# Side-chain swaps in a nanobody designed against a DUF5675 domain-containing protein

The starting design is a nanobody (VHH) that sits against loops of a DUF5675 domain-containing protein, using all three complementarity-determining regions (CDRs) and part of its framework. All structures and binding effects are computed, not measured, and may be mistaken.

Target sequence: MKRFELKRRYFPHGTYSTLHREDGSQVCVMVERAWKNNAQGESCITEGTYTMYPHKSPKFGECYALEAKALGVTRYGPSLRSHILIHKANYPSQLQGCLAPGVDFGFVGDEWAVVNSTAAFNALMRELGGEPASLTIVKD

Starting binder: QLQLVESGGGLVQAGGSMRLSCAASRNVVGFEVGWHRQAPGKQRELVAKIYKDGTYYADSVKGRFTISRDNTKNTVYLQMNSLKVEDTAVYYCAAFDLQELEFYWGQGTQVTVSS

Numbering runs sequentially along each chain, without an antibody scheme. Binder E32, L46, K49 and Y56 meet the target's P78–L80 loop, and binder Q43 hydrogen-bonds to target N37. CDR3 residues 98–103 reach target Q40, G41, P58–F60, H83 and Q96. Each variant is made from and compared with the baseline, the best design so far.

## 1. F96→T

Binder F96, in CDR3, only grazes target Q40, H83 and Q96. Threonine here is predicted to diminish binding greatly, and the swap is dropped. No reliable pose emerges. Such light contacts do not explain the loss, though the ring may support CDR3's shape.

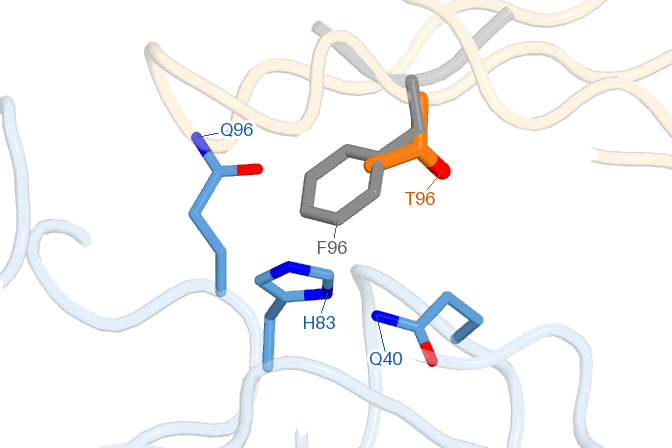
F96→T near target Q40, H83 and Q96, with the old side chain gray, the new one orange and target residues blue. Each close-up shows one of several predicted models, with close polar atoms joined by dashes; only those that persist from model to model count as bonds in the text.

## 2. Y51→M and F103→L

Binder Y51 (CDR2) brushes target Y76 and P78, while binder F103 (CDR3) rests on target Q40 and G41. The variant is predicted to bind much more weakly and is discarded. It cannot be placed confidently, and losing either ring could be responsible.

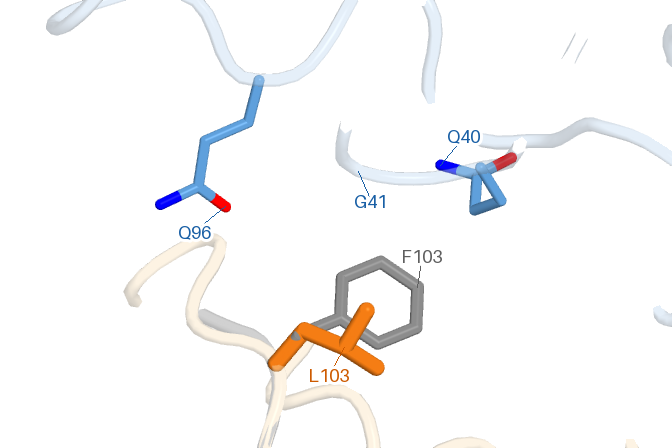
F103→L, laid onto the earlier pose, near target Q40, G41 and Q96.

## 3. Y56→L and L101→H

Binder Y56 (CDR2) lies along target P78–L80, and binder L101 (CDR3) touches target F60. Together the swaps are predicted to boost binding, giving a new baseline. L56 retains only target S79, but H101 contacts target F60, H83, L85 and C98 and hydrogen-bonds to the H83 backbone. A ring that both packs and bonds plausibly suits this site, although neither swap is isolated here.

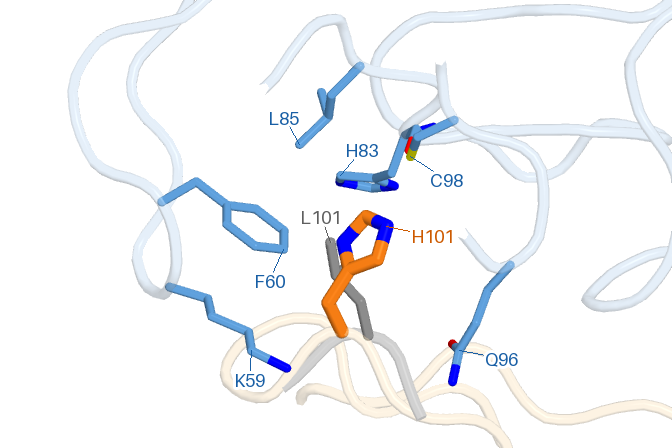
L101→H among target F60, H83, L85 and C98.

## 4. E32→V and E102→L

Binder E32 (CDR1) now hydrogen-bonds to target Q40. Binder E102 (CDR3) forms a salt bridge with target K59 and a hydrogen bond with target Q96. Much weaker binding is predicted, so both glutamates stay. The pose is uncertain, perhaps because hydrocarbon side chains cannot replace these polar links.

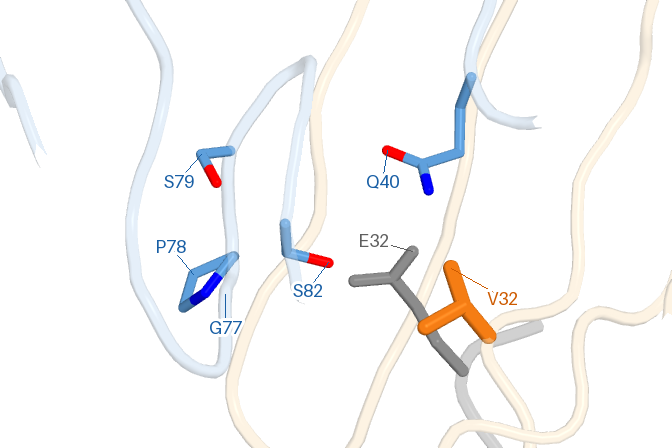
E32→V near target Q40, P78, S79 and S82.

## 5. F96→Y, L98→T and F103→N

In CDR3, binder F96 and L98 lean on target H83, and binder F103 on target Q40, G41 and Q96. This variant is predicted to bind more tightly and becomes the baseline. Y96 moves against target Q40, T98 keeps target H83, and N103 hydrogen-bonds to Q40's side chain and backbone. Better polar pairing may contribute, but the credit cannot be divided.

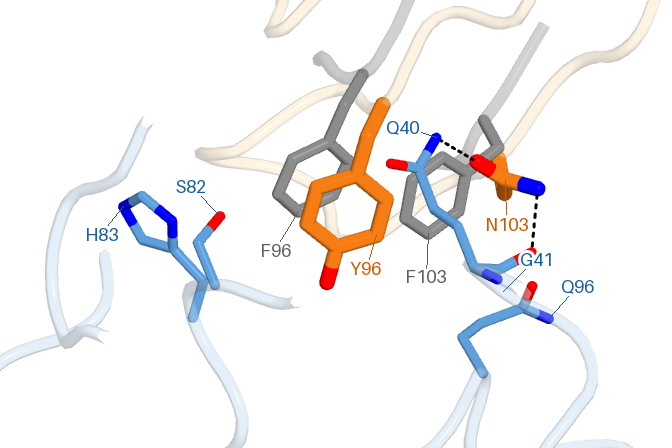
F103→N and F96→Y near target Q40, G41 and H83.

## 6. G30→D and Y96→F

Binder G30 (CDR1) has no persistent target contact, while binder Y96 touches target Q40. Tighter binding is predicted, and both swaps carry forward. F96 returns to target H83, and D30 finds no steady partner. The contacts do not establish which swap helps.

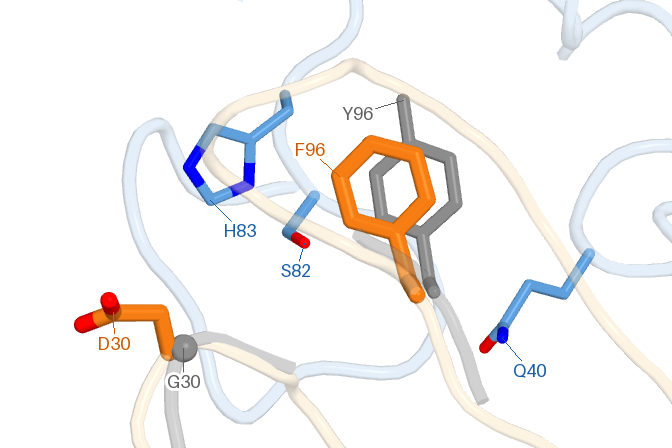
Y96→F and G30→D, with target Q40, S82 and H83.

## 7. A94→T and Q99→Y

In CDR3, binder A94 skims target Q40 and binder Q99 sits against target P58. The pair is predicted to diminish binding and is not kept. Both new residues retain those contacts. Among shifts elsewhere, binder Q43 loses its hydrogen bond to target N37 while binder R44 gains one, leaving the cause unclear.

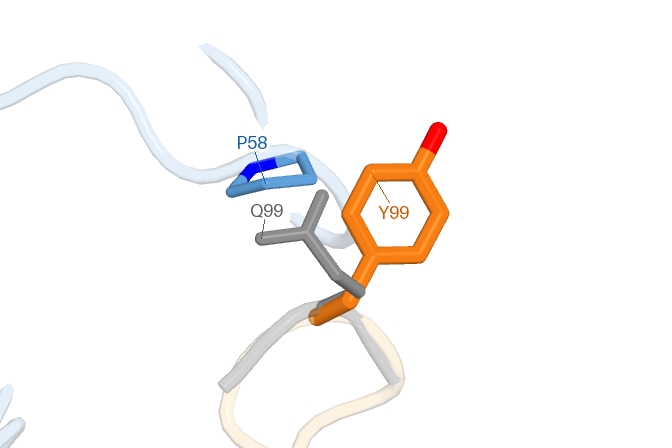
Q99→Y beside target P58.

## 8. K49→Y and L56→N

Binder K49 (CDR2) hydrogen-bonds to target Q40 and the backbone of S79 and L80, while binder L56 touches target P78 and S79. The variant is predicted to bind far more weakly, and the baseline stands. No dependable pose results. Tyrosine probably cannot reproduce lysine's several bonds, though the polar N56 may also cost packing.

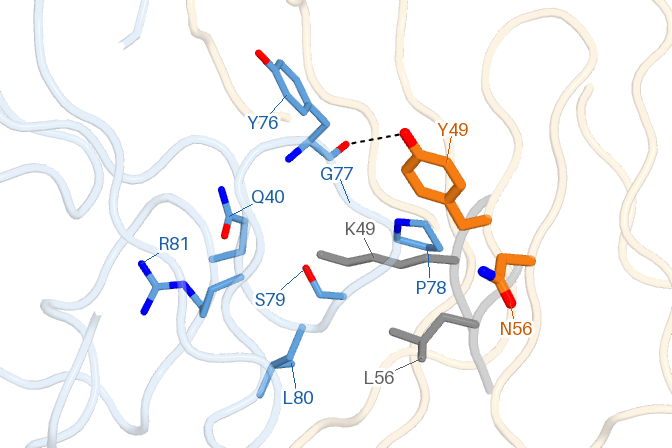
K49→Y and L56→N near target Q40 and P78–L80.

## 9. L56→F

Binder L56 rests against target P78 and S79. Phenylalanine is predicted to boost binding and joins the baseline. It touches the same residues, while binder N103 gains a hydrogen bond to target Q96. An aromatic face likely fits the proline ring better than branched leucine does.

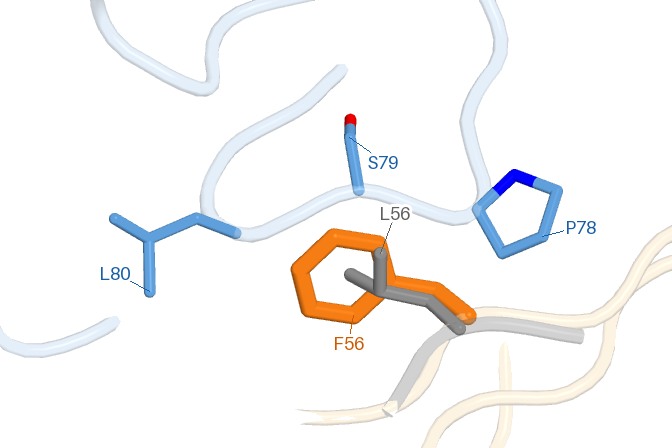
L56→F beside target P78, S79 and L80.

## 10. E32→Y

Binder E32 now touches target P78 and hydrogen-bonds to target S82 and the S79 backbone. A large drop in binding is predicted for tyrosine, so glutamate stays. Y32 keeps both bonds, but binder framework residues Q43 and L46 lose target N37 and L80, respectively. The added bulk or missing charge may shift the whole nanobody.

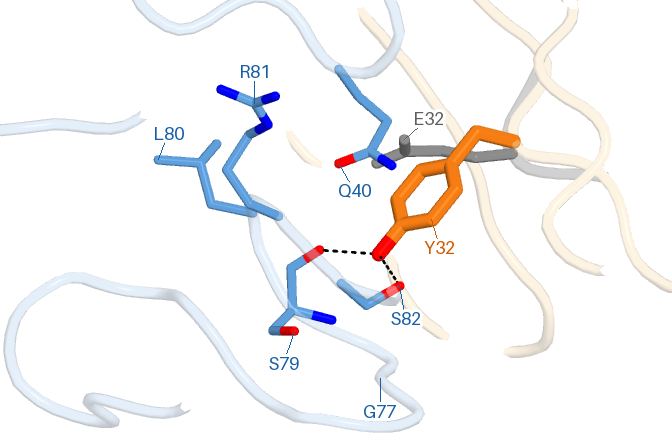
E32→Y, with the old binder laid onto the new pose, near target Q40, S79 and S82.

## 11. H101→S

Binder H101 nestles among target K59, F60, H83, L85 and C98, bonding to the H83 backbone. With serine, the design is predicted to bind much more weakly and is set aside. S101 makes only glancing contact with target F60 and Q96. It appears too short to fill the site or reach that backbone.

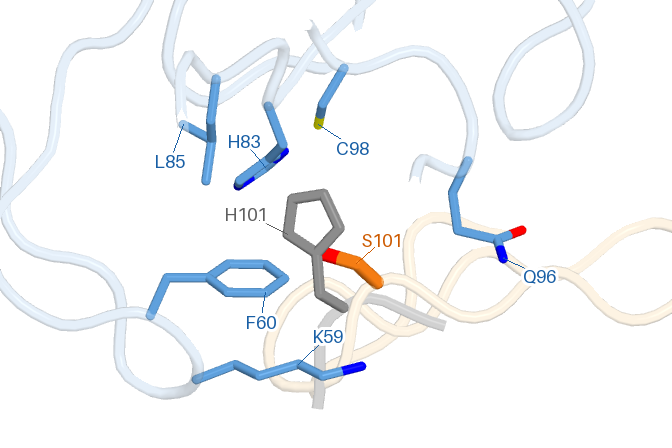
H101→S among target F60, H83, L85 and Q96.

## 12. I50→V, F56→M and E100→R

Binder I50 (CDR2) grazes target P78, binder F56 covers target P78 and S79, and the backbone of binder E100 (CDR3) bonds to target K59. These swaps are predicted to diminish binding sharply, and none is retained. V50 lacks steady contact, M56 shifts to target S79 and L80, and R100 keeps the backbone bond. Lost proline packing or a positive charge near K59 could be responsible.

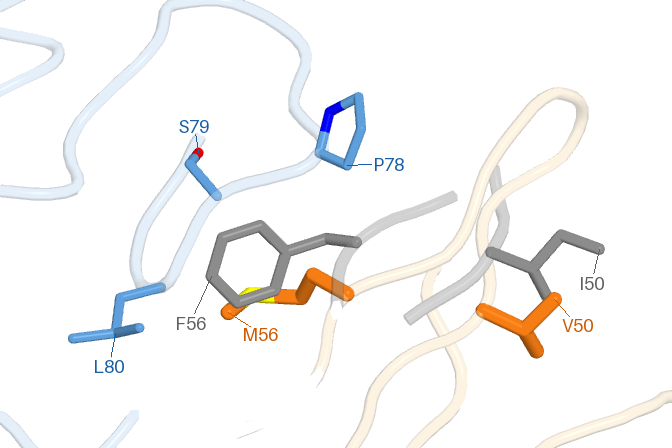
F56→M and I50→V near target P78–L80.

## 13. T98→V and N103→Y

Binder T98 touches target H83, while binder N103 bonds to target Q40 and Q96 and rests on G41. The variant is predicted to bind about as tightly, leaving the baseline unchanged. V98 keeps target H83, and Y103 lies across target Q40, G41 and Q96. Ring packing may offset the lost hydrogen bonds.

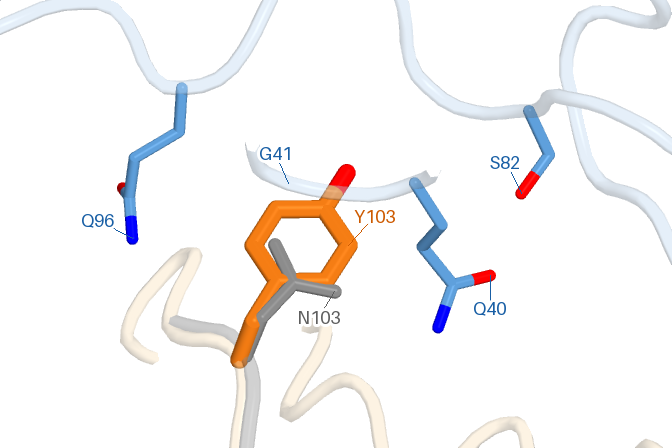
N103→Y near target Q40, G41 and Q96.

## 14. F56→Y, H101→L and E102→W

Binder F56 meets target P78 and S79, binder H101 fills the site beside target F60, and binder E102 pairs with target K59. Weaker binding is predicted, so the baseline holds. Y56 preserves its position's contacts, but L101 packs less extensively and lacks the backbone bond, while W102 trades the salt bridge for contact with target Q96. Either CDR3 change could explain the decline.

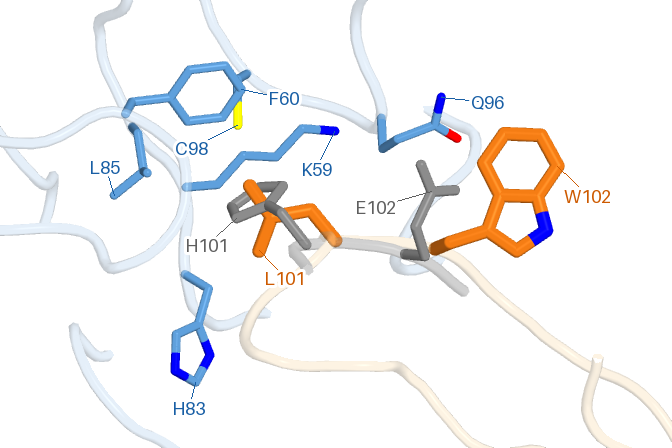
H101→L and E102→W near target K59, F60, H83 and Q96.

## 15. E32→Q, A94→T and F96→Y

Binder E32 engages target P78, S79 and S82, binder A94 brushes target Q40, and binder F96 touches target H83. The combination is predicted to bind far more weakly and is dropped. Q32 keeps only the S82 bond, T94 has no steady partner, and Y96 turns to target Q40 and G41. A looser hold on the P78 loop is one possible cause.

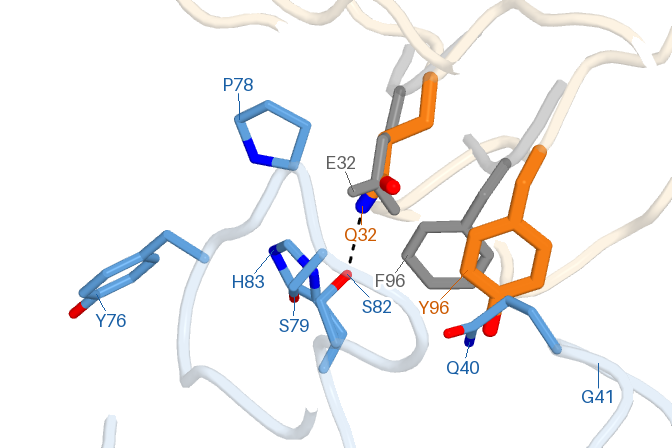
E32→Q and F96→Y near target Q40, P78, S82 and H83.

## 16. E32→Y and G54→F

Binder E32 holds target P78, S79 and S82, while binder G54 (CDR2) just reaches P78. The swaps are predicted to diminish binding greatly, and neither is kept. The variant has no trustworthy pose. Given variant 10, Y32 could suffice to explain this, so the effect of F54 is unknown.

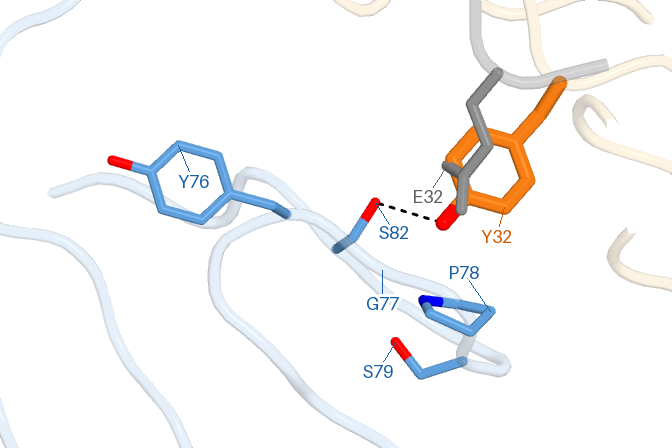
E32→Y near target Y76, P78, S79 and S82.

## 17. F96→D and H101→F

Binder F96 and H101 both contact target H83, the latter also bonding to its backbone. Predicted binding is much weaker, and the baseline remains. D96 merely brushes target Q40. F101 keeps most of histidine's packing but not its bond, and binder E102 loses its salt bridge. Both the new charge and the missing bonds may count.

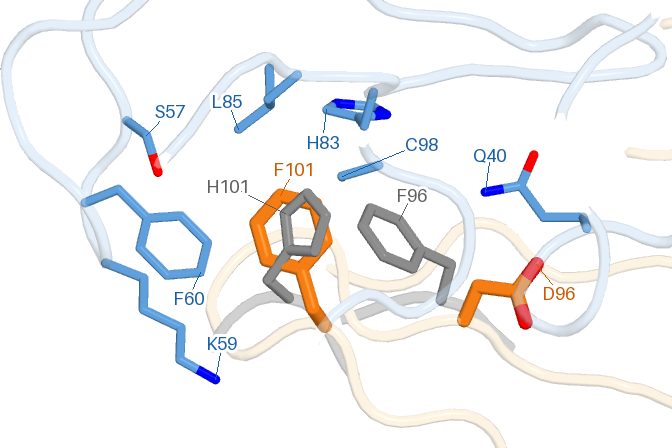
H101→F and F96→D near target Q40, K59, F60 and H83.

## 18. F56→L and T98→S

Binder F56 lies on target P78 and S79, and binder T98 on target H83. This variant is predicted to bind much more weakly and is discarded. S98 keeps its contact, but binder L56 and E32 both lose target P78. Variant 9 suggests that leucine explains part of the loss, and the smaller serine may add to it.

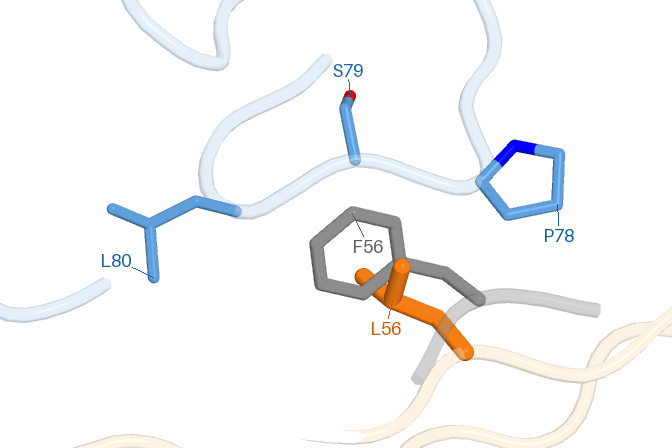
F56→L beside target P78, S79 and L80.

## The final design and what the target favors

Variant 9 is the best overall and is predicted to bind much more tightly than the start. It differs by G30→D, Y56→F, L98→T, L101→H and F103→N.

Final binder: QLQLVESGGGLVQAGGSMRLSCAASRNVVDFEVGWHRQAPGKQRELVAKIYKDGTFYADSVKGRFTISRDNTKNTVYLQMNSLKVEDTAVYYCAAFDTQEHENYWGQGTQVTVSS

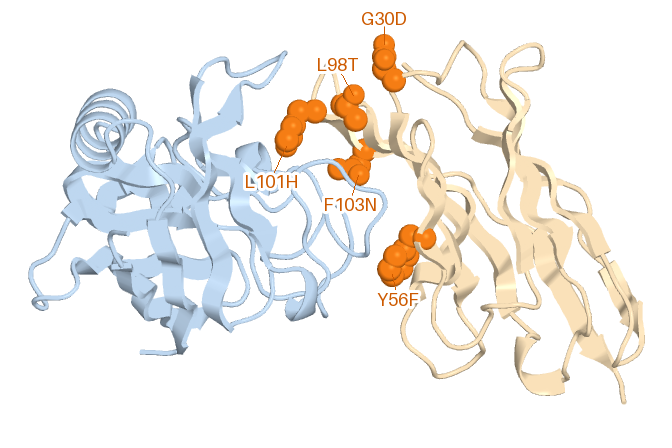
The final complex, with the target pale blue, the binder pale orange and side chains that differ from the start as orange spheres.

Along the target's P78–S82 loop, the predictions favor glutamate at binder position 32 and phenylalanine over leucine at 56, both supported by single swaps. Binder K49 supplies hydrogen bonds to that loop's backbone, while framework Q43 and L46 add contacts with target N37 and L80.

In the binder's CDR3, they favor histidine at 101, which combines packing around target F60 with a bond to the H83 backbone, and an aromatic ring at binder 96. Combined swaps suggest, less firmly, keeping binder E102 opposite target K59. Binder 98 and 103 appear more tolerant, with threonine and asparagine faring about as well as valine and tyrosine.

The predictions argue against tyrosine at binder 32, and probably other neutral replacements there, and against small polar residues at binder 96 or 101. Overall, they favor close ring packing that leaves the hydrogen bonds to the target's loop backbones intact.